Researcher: The target is a DUF3301 domain-containing protein from Pseudomonadota, possibly just one domain of it, and the binder is an antibody Fv.

Target: MDSSVVVLILVVVAATWWYNGRHASELAKQWGGHACTKANVQFLDQTVSLLSLRLRRDDDGRMRVYRQYRFEYSYAGADRHSAQLSMLGGRLLWISEIDSPSPRST

Starting design: VH: QVQLKQSGPGLVQPSQSLSITCTVSGFSLGHLFVHWVRQSPGKGLEWLGVIFVYNYKEYNTPFTSRLSINKDNSKSQVFFKMNSLQSNDTAIYYCARGKSYGGMHFDYWGQGTLVTVSA VL: DILLTQSPVILSVSPGERVSFSCRASQSVDKHLHWYQQRTNGSPRLLIKYAKTLESGIPSRFSGSGSGTDFTLSINSVESEDIADYYCQQMDSDPLTFGAGTKLELK

The predicted pose of the binder on its target:
Amino acid sequence: MDSSVVVLILVVVAATWWYNGRHASELAKQWGGHACTKANVQFLDQTVSLLSLRLRRDDDGRMRVYRQYRFEYSYAGADRHSAQLSMLGGRLLWISEIDSPSPRST
Amino acid sequence: QVQLKQSGPGLVQPSQSLSITCTVSGFSLGHLFVHWVRQSPGKGLEWLGVIFVYNYKEYNTPFTSRLSINKDNSKSQVFFKMNSLQSNDTAIYYCARGKSYGGMHFDYWGQGTLVTVSA
Amino acid sequence: DILLTQSPVILSVSPGERVSFSCRASQSVDKHLHWYQQRTNGSPRLLIKYAKTLESGIPSRFSGSGSGTDFTLSINSVESEDIADYYCQQMDSDPLTFGAGTKLELK
């Protein structure tokens, strides 16, 4: 196999991997942001980080990348709380329940 | 009303297979998902695996070679099959509900299926 | 695997007393720790999710606290219907794991 062809294949594989990882991170931010909006809490989007990455097969026999992310949110701006979500490729599998701010009897 | 009903108790010979059907009502398997957990005197509560809304499955590592979880959304049924049972697989087997929003806690449980593996 | 150690193994209390159940994780699980009640011959029942949040339909006498490695389930005034086994469960890391349980009995 021509060494130039091998290098091109490796570059394409690396670029595809980088793009898929960035795309998955953006989707994780969208899911985390939506959950925080629904719970009326502040999403801290700069805190989204990858916890776990695995290769799994879906029902079609295709290899899919399982990713689990951690993110943080705040009730009052200074507090920090963590949550998790997991994705299979571009699809959400599950996301932590986020408590809405509890109203006090005041 | 959310309910998970499991097929009845079983006596299984060593090296044979266990099959349990979990029939759900009050929710859709297209939106919520089902875990399997067993309870034995020796190991207590032990998570076995899950089938998610996209028919994606995760199994606990010791069971990956002999456990199969499948579902039929139109029948509202989840099928649990475990092969090569031995006496230490004697336990009560549960199906339990998980949610895409809520994660990996089990808000509703089936009644349990006592499975005894004879000598 | 994350080991959840529950203590004590058995709690004996009089009706109306406050009781606390301990769960210690072998590594931090953040607040990803849940509590279940199991009455004799019953299925587990979710009480507390995410360490502190009371599940819908659970009496307010139940409460949870803690984060990281040390967690507590409390009943502020024990009733006879609370006689059961209590289990903690973590979801921070695969595989999901449960504690061995604490049995609550009345004197």

How does it sit?

Modeller: Every structure and change in binding here is a computational prediction, not an observation. Numbering runs sequentially along each chain.

VH CDR-H3 pairs backbone to backbone with the target's strand at I95. Beside it, target L93 and W94 form a hydrophobic patch, covered by VH F33, F52, Y54, Y56 and M104 and by VL M91. VL CDR-L1 meets the strand carrying target S82 and Q84, while VL K49, Y50 and T53 face the S96 to D99 loop. Salt bridges reach target R54, R56, D59, R70 and E97.

Researcher: What does VH Y54P do?

Modeller: It ranks far lower than the start. This CDR-H2 tyrosine rests against target R91 and L93, and with proline the complex has no reliable placement. Losing the ring, or constraining the loop's backbone, could be responsible.

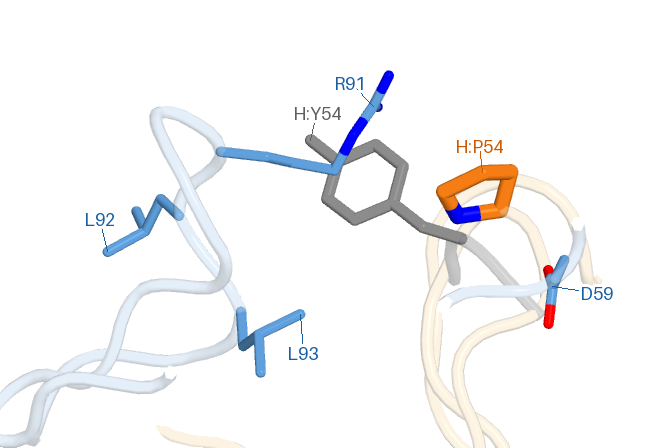
VH Y54P near target R91 and L93, with the old side chain gray, the new one orange and target residues blue. Throughout, dashed lines are the polar contacts of just the one model drawn; the description keeps to bonds found in a majority of the models.

Researcher: And VL H32F, in CDR-L1?

Modeller: That ranks higher and becomes the current lead. Histidine touches and hydrogen bonds to target Q84. Phenylalanine gives up the bond but lies along S82, A83 and Q84, suggesting that this strand suits a broad nonpolar face. VL K31 and D92 gain hydrogen bonds, although VL T53 loses its bond to target D99 and VH Y56 leaves Y66.

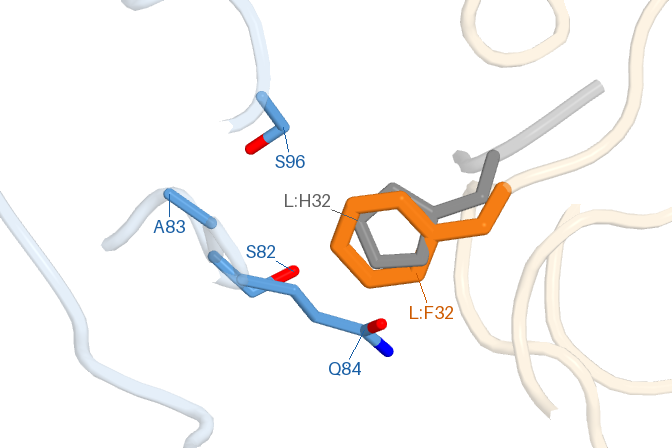
VL H32F beside target S82, A83 and Q84.

Researcher: What about adding VH F52M?

Modeller: The design ranks higher, so the current lead now carries both mutations. Either CDR-H2 side chain touches target L93 and W94, but flexible methionine may let its neighbours settle better. VH V53 now reaches L93, VH S100 bonds to the L93 backbone, and VH Y56 regains target Y66, while VL D92 drops its recent bond to Q68.

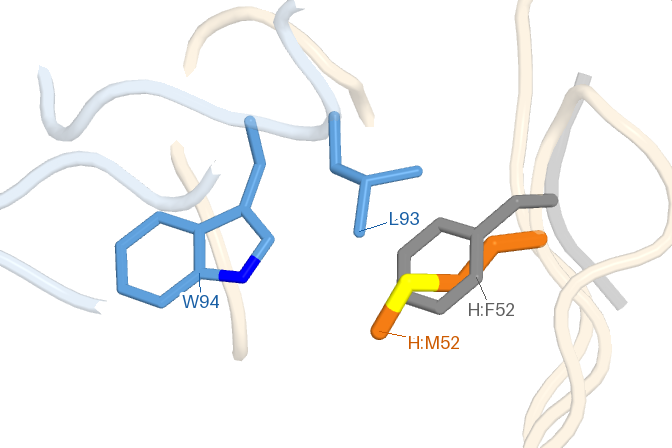
VH F52M beside target L93 and W94.

Researcher: How does VL K31R compare?

Modeller: It ranks about level, and lysine stays. Both bond to the backbone of target S82. Arginine trades the hydrogen bond to Y73 for one to the E97 backbone and a salt bridge with D99, apparently an even exchange.

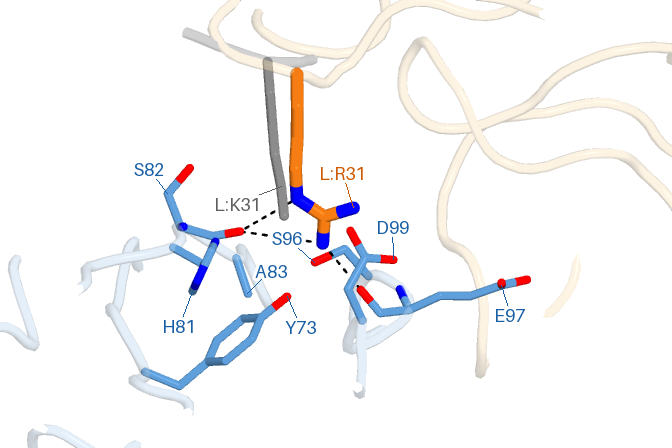
VL K31R among target Y73, S82, E97 and D99.

Researcher: What happens with VH G103S?

Modeller: It ranks far lower. In the current lead this CDR-H3 glycine only grazes target W94 and I95, yet serine leaves no dependable docking. The loop may need a backbone shape that glycine allows, or lack room for a side chain.

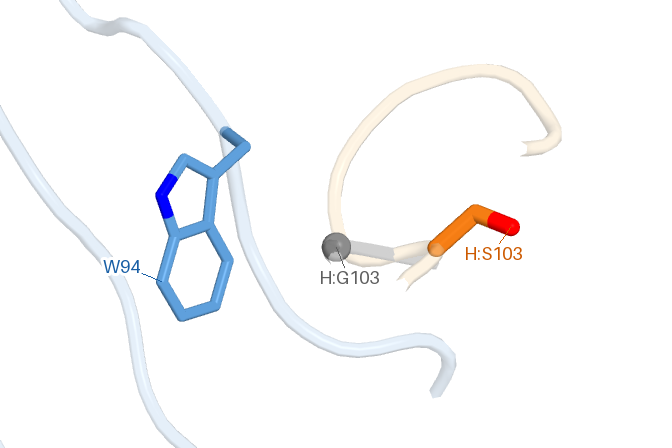
VH G103S near target W94.

Researcher: And VL D92N, in CDR-L3?

Modeller: The ranking hardly moves, so aspartate remains. Asparagine keeps the hydrogen bond to target Q84, which suggests the negative charge is dispensable.

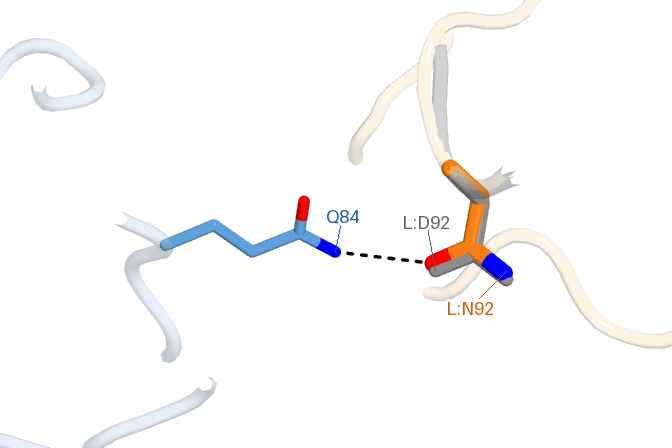
VL D92N beside target Q84.

Researcher: Where does VH N55G land?

Modeller: About even with the current lead, and it is not kept. Asparagine hydrogen bonds to target D59, whereas glycine merely brushes that region. VH Y54 gains a backbone bond to D59 and VH Y56 a bond to target R54, possibly compensating, though VH V53 leaves L93.

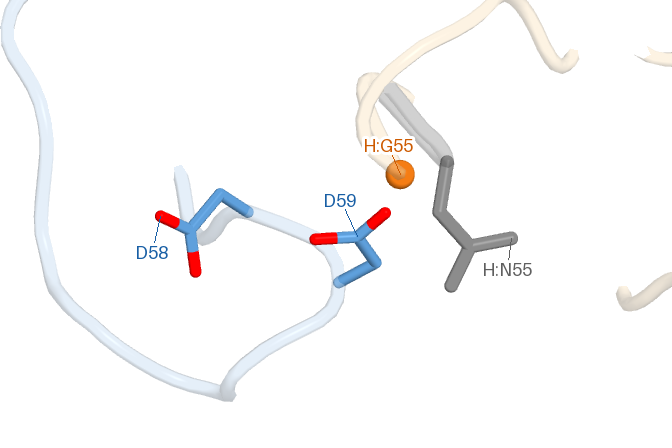
VH N55G near target D58 and D59.

Researcher: What about VL F32Y?

Modeller: This design ranks far lower. Tyrosine bonds to the backbone of target S82 and A83, but of phenylalanine's nonpolar contact along S82 to Q84, only A83 remains. VH N55, S100 and Y101 also lose contacts. Accommodating the hydroxyl may displace the ring and shift the wider interface.

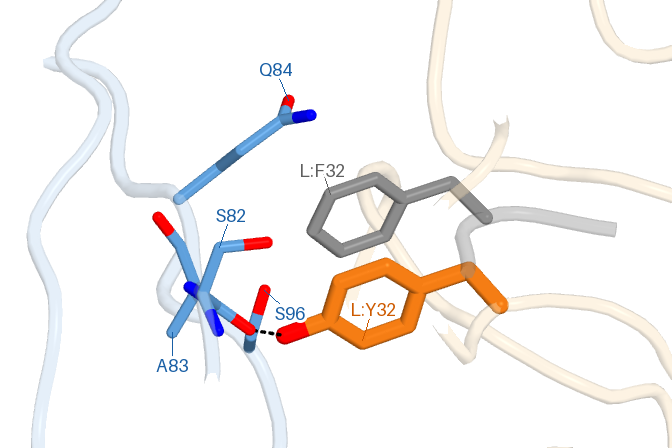
VL F32Y beside target S82, A83 and Q84.

Researcher: Does VH V53A change anything?

Modeller: The rank is essentially unchanged, and valine stays. Alanine scarcely reaches target L93, which valine touches, and VH S100 loses its bond there. VH F33 moves onto L93 and VH Y101 onto I95, perhaps making up the difference.

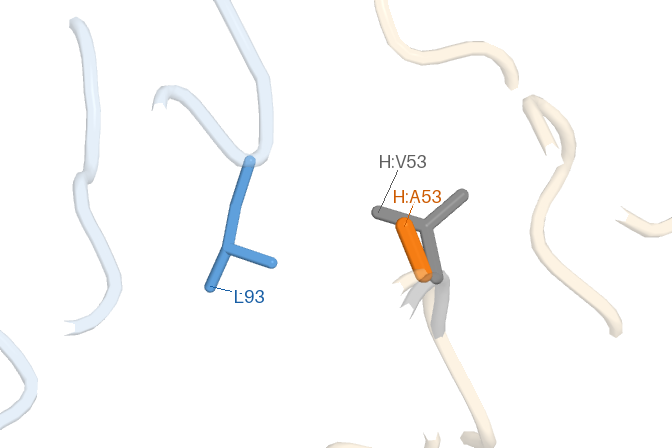
VH V53A near target L93.

Researcher: How about VL Y50W, in CDR-L2?

Modeller: Tryptophan ranks far lower. Tyrosine lies against target S96 and E97 and bonds to the E97 backbone; tryptophan retains only S96. VH S100 and Y101 lose bonds to the target backbone, and VL K49 no longer nestles against E97. The larger ring probably fits this loop poorly.

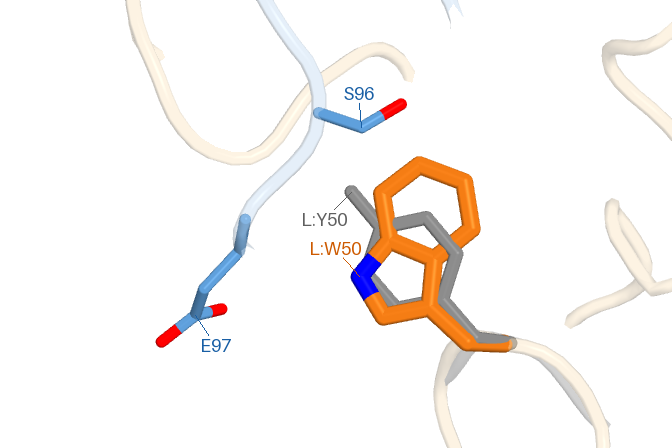
VL Y50W beside target S96 and E97.

Researcher: And VH Y101F?

Modeller: It ranks lower. This CDR-H3 tyrosine leans on target E97 and bonds to the I98 backbone. Phenylalanine instead contacts hydrophobic L92 and I95, and a new salt bridge between VL K31 and target D99 does not rescue it. The hydroxyl may anchor the ring at the loop.

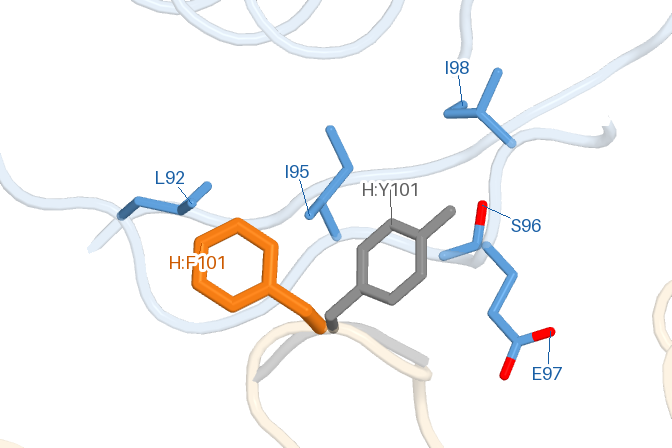
VH Y101F among target L92, I95, E97 and I98.

Researcher: What does VL Y50H give?

Modeller: A far lower rank. Histidine still touches target E97 and bonds to D99, but loses tyrosine's S96 contact and E97 backbone bond. VH M52, N55 and Y101 shed contacts too. Tryptophan also lacks that backbone bond, so tyrosine's particular reach seems important.

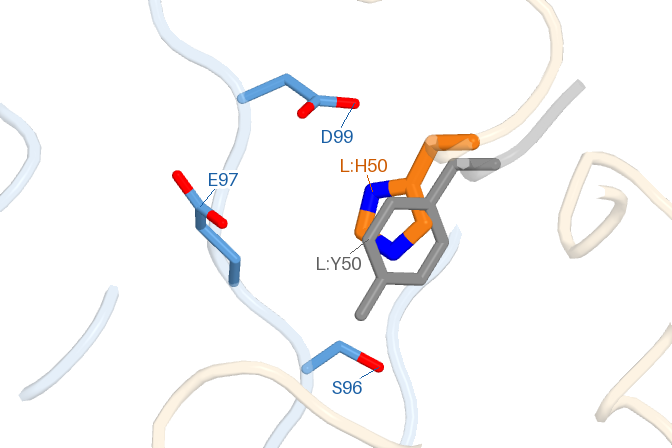
VL Y50H beside target S96, E97 and D99.

Researcher: What about VL D92E?

Modeller: It ranks much the same and is not adopted. Longer glutamate still bonds to target Q84, as aspartate and asparagine do. The position appears to accept several polar partners for that glutamine.

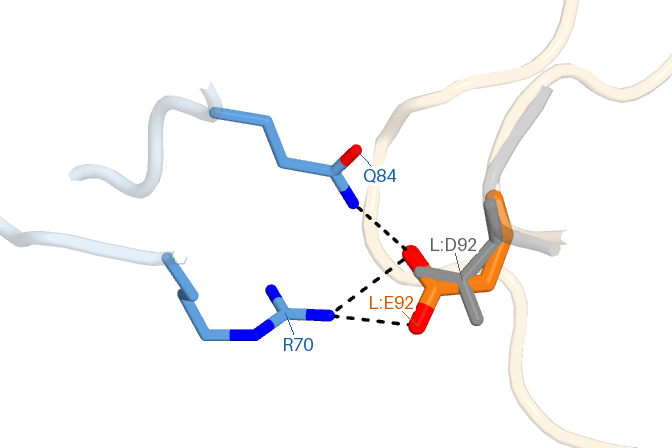
VL D92E near target R70 and Q84.

Researcher: And VL K49G, in the framework?

Modeller: That one ranks far lower. Lysine lies against target E97 and pairs with its charge, while glycine makes no lasting contact. VH K99 takes up a salt bridge to E97 and VL K31 one to D99, but VH S100 loses its bonds to target L93 and I95, and VH M52 leaves W94. The lysine may help hold the whole interface in register.

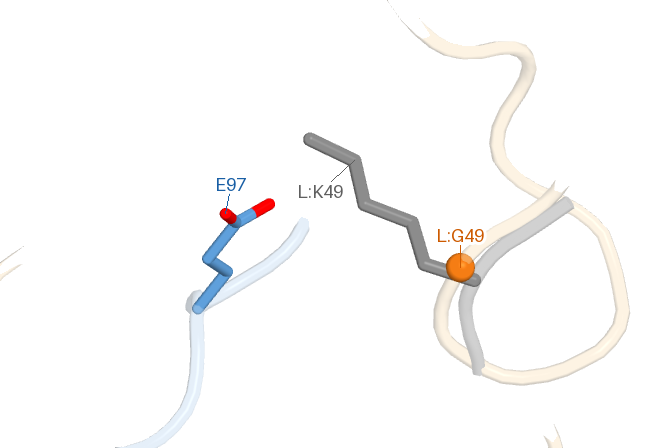
VL K49G near target E97.

Researcher: How does VH Y101S fare?

Modeller: Serine ranks lower than tyrosine. It only skims target I95 to E97, losing the close E97 contact and the I98 backbone bond. Together with phenylalanine, this suggests that neither a hydroxyl nor a ring suffices alone.

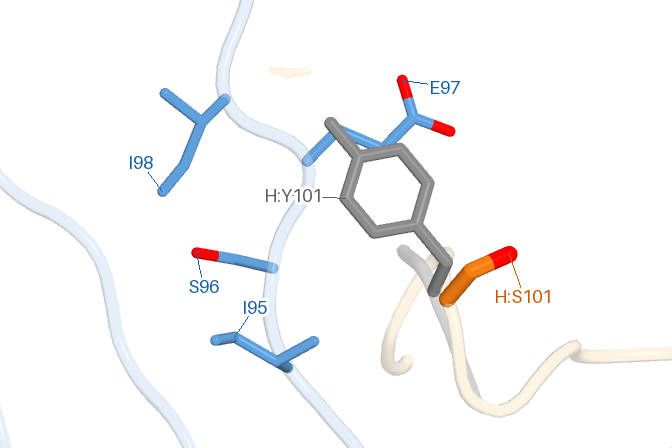
VH Y101S near target I95 to I98.

Researcher: What happens with VH G102V?

Modeller: It ranks far lower. Glycine pairs its backbone with target I95, and with valine the binder has no trustworthy position. A branched side chain plausibly obstructs that close approach.

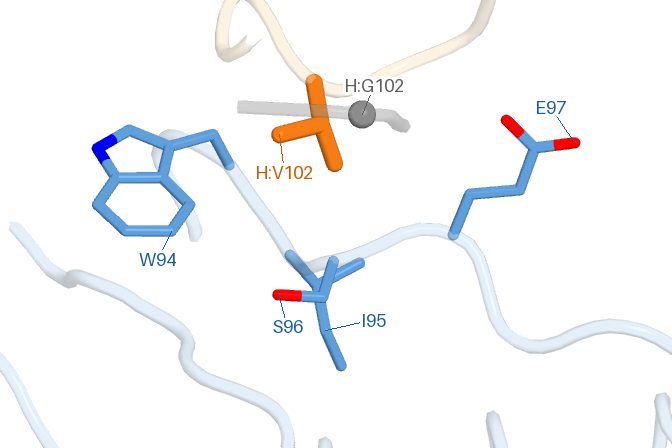
VH G102V near target W94, I95 and S96.

Researcher: And VH Y56I, in CDR-H2?

Modeller: The design ranks lower. Tyrosine spans target R56, Y66, L88 and L93; isoleucine keeps only L88 and picks up D58. VH M52 and V53 also lose contact with W94 and L93, respectively. Hydrophobicity alone seems insufficient where a flat ring can bridge arginine, aromatic and aliphatic side chains.

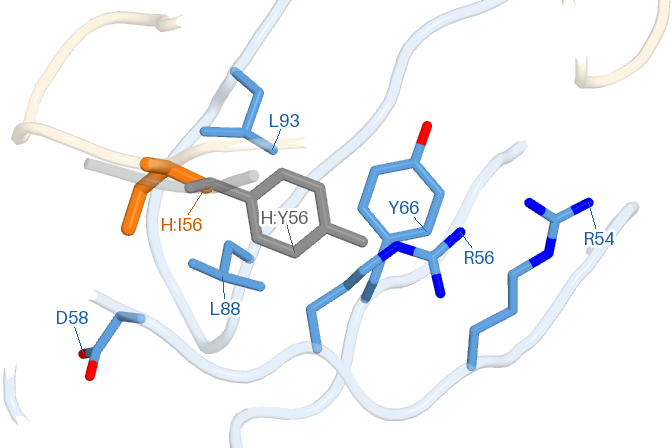
VH Y56I among target R56, D58, Y66, L88 and L93.

Researcher: What about VL F32L?

Modeller: Leucine ranks far lower than phenylalanine. It touches target Q84 but not S82 or A83. VL K31 loses its bonds to target Y73 and S82, and VL K49 its close fit against E97. Considering histidine and tyrosine too, the site seems to prefer a full aromatic face without polar groups.

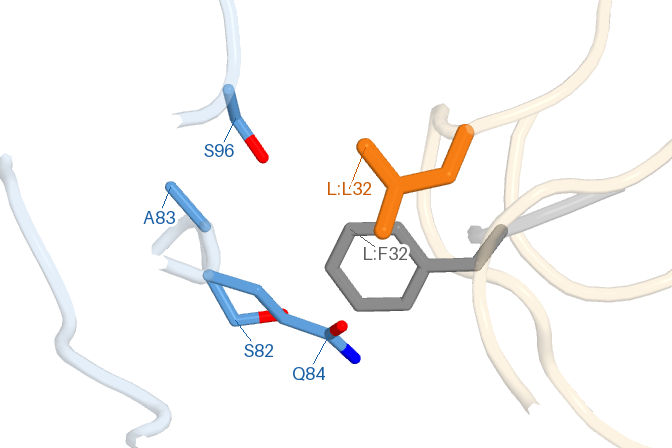
VL F32L beside target S82, A83 and Q84.

Researcher: Which design is best overall?

Modeller: The one with VL H32F + VH F52M. It ranks far higher than the start, and its predicted interface is moderately confident.

Final design: VH: QVQLKQSGPGLVQPSQSLSITCTVSGFSLGHLFVHWVRQSPGKGLEWLGVIMVYNYKEYNTPFTSRLSINKDNSKSQVFFKMNSLQSNDTAIYYCARGKSYGGMHFDYWGQGTLVTVSA VL: DILLTQSPVILSVSPGERVSFSCRASQSVDKFLHWYQQRTNGSPRLLIKYAKTLESGIPSRFSGSGSGTDFTLSINSVESEDIADYYCQQMDSDPLTFGAGTKLELK

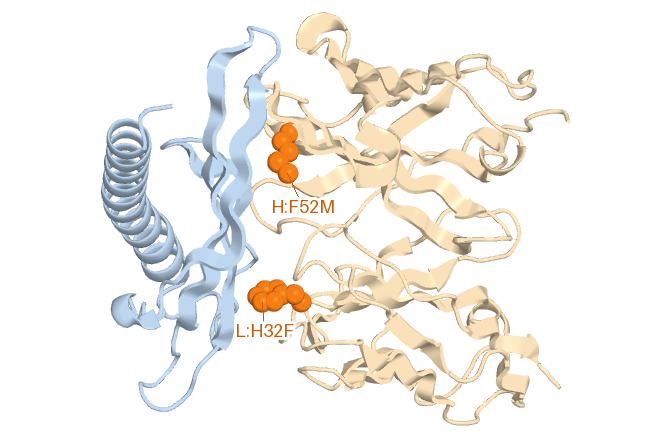
The whole final complex, with the target pale blue, the binder pale orange and the side chains that differ from the start as orange spheres.

Researcher: What does this target want from a binder?

Modeller: The predictions favor close backbone pairing at target I95, with glycines at VH 102 and 103. Around target L93 and W94 they favor hydrophobic cover, with methionine at VH 52 and tyrosines at VH 54 and 56. The S82 to Q84 strand suits phenylalanine at VL 32. The loop around E97 suits lysine at VL 49 and tyrosines at VL 50 and VH 101, which combine ring contact with hydrogen bonds to the target backbone.

VL 31 and 92 and VH 53 and 55 tolerate the mutations tried, without gain. The predictions argue against adding side chains at those glycines, putting proline at VH 54, removing the VL 49 lysine, or swapping the favored rings, even for close relatives.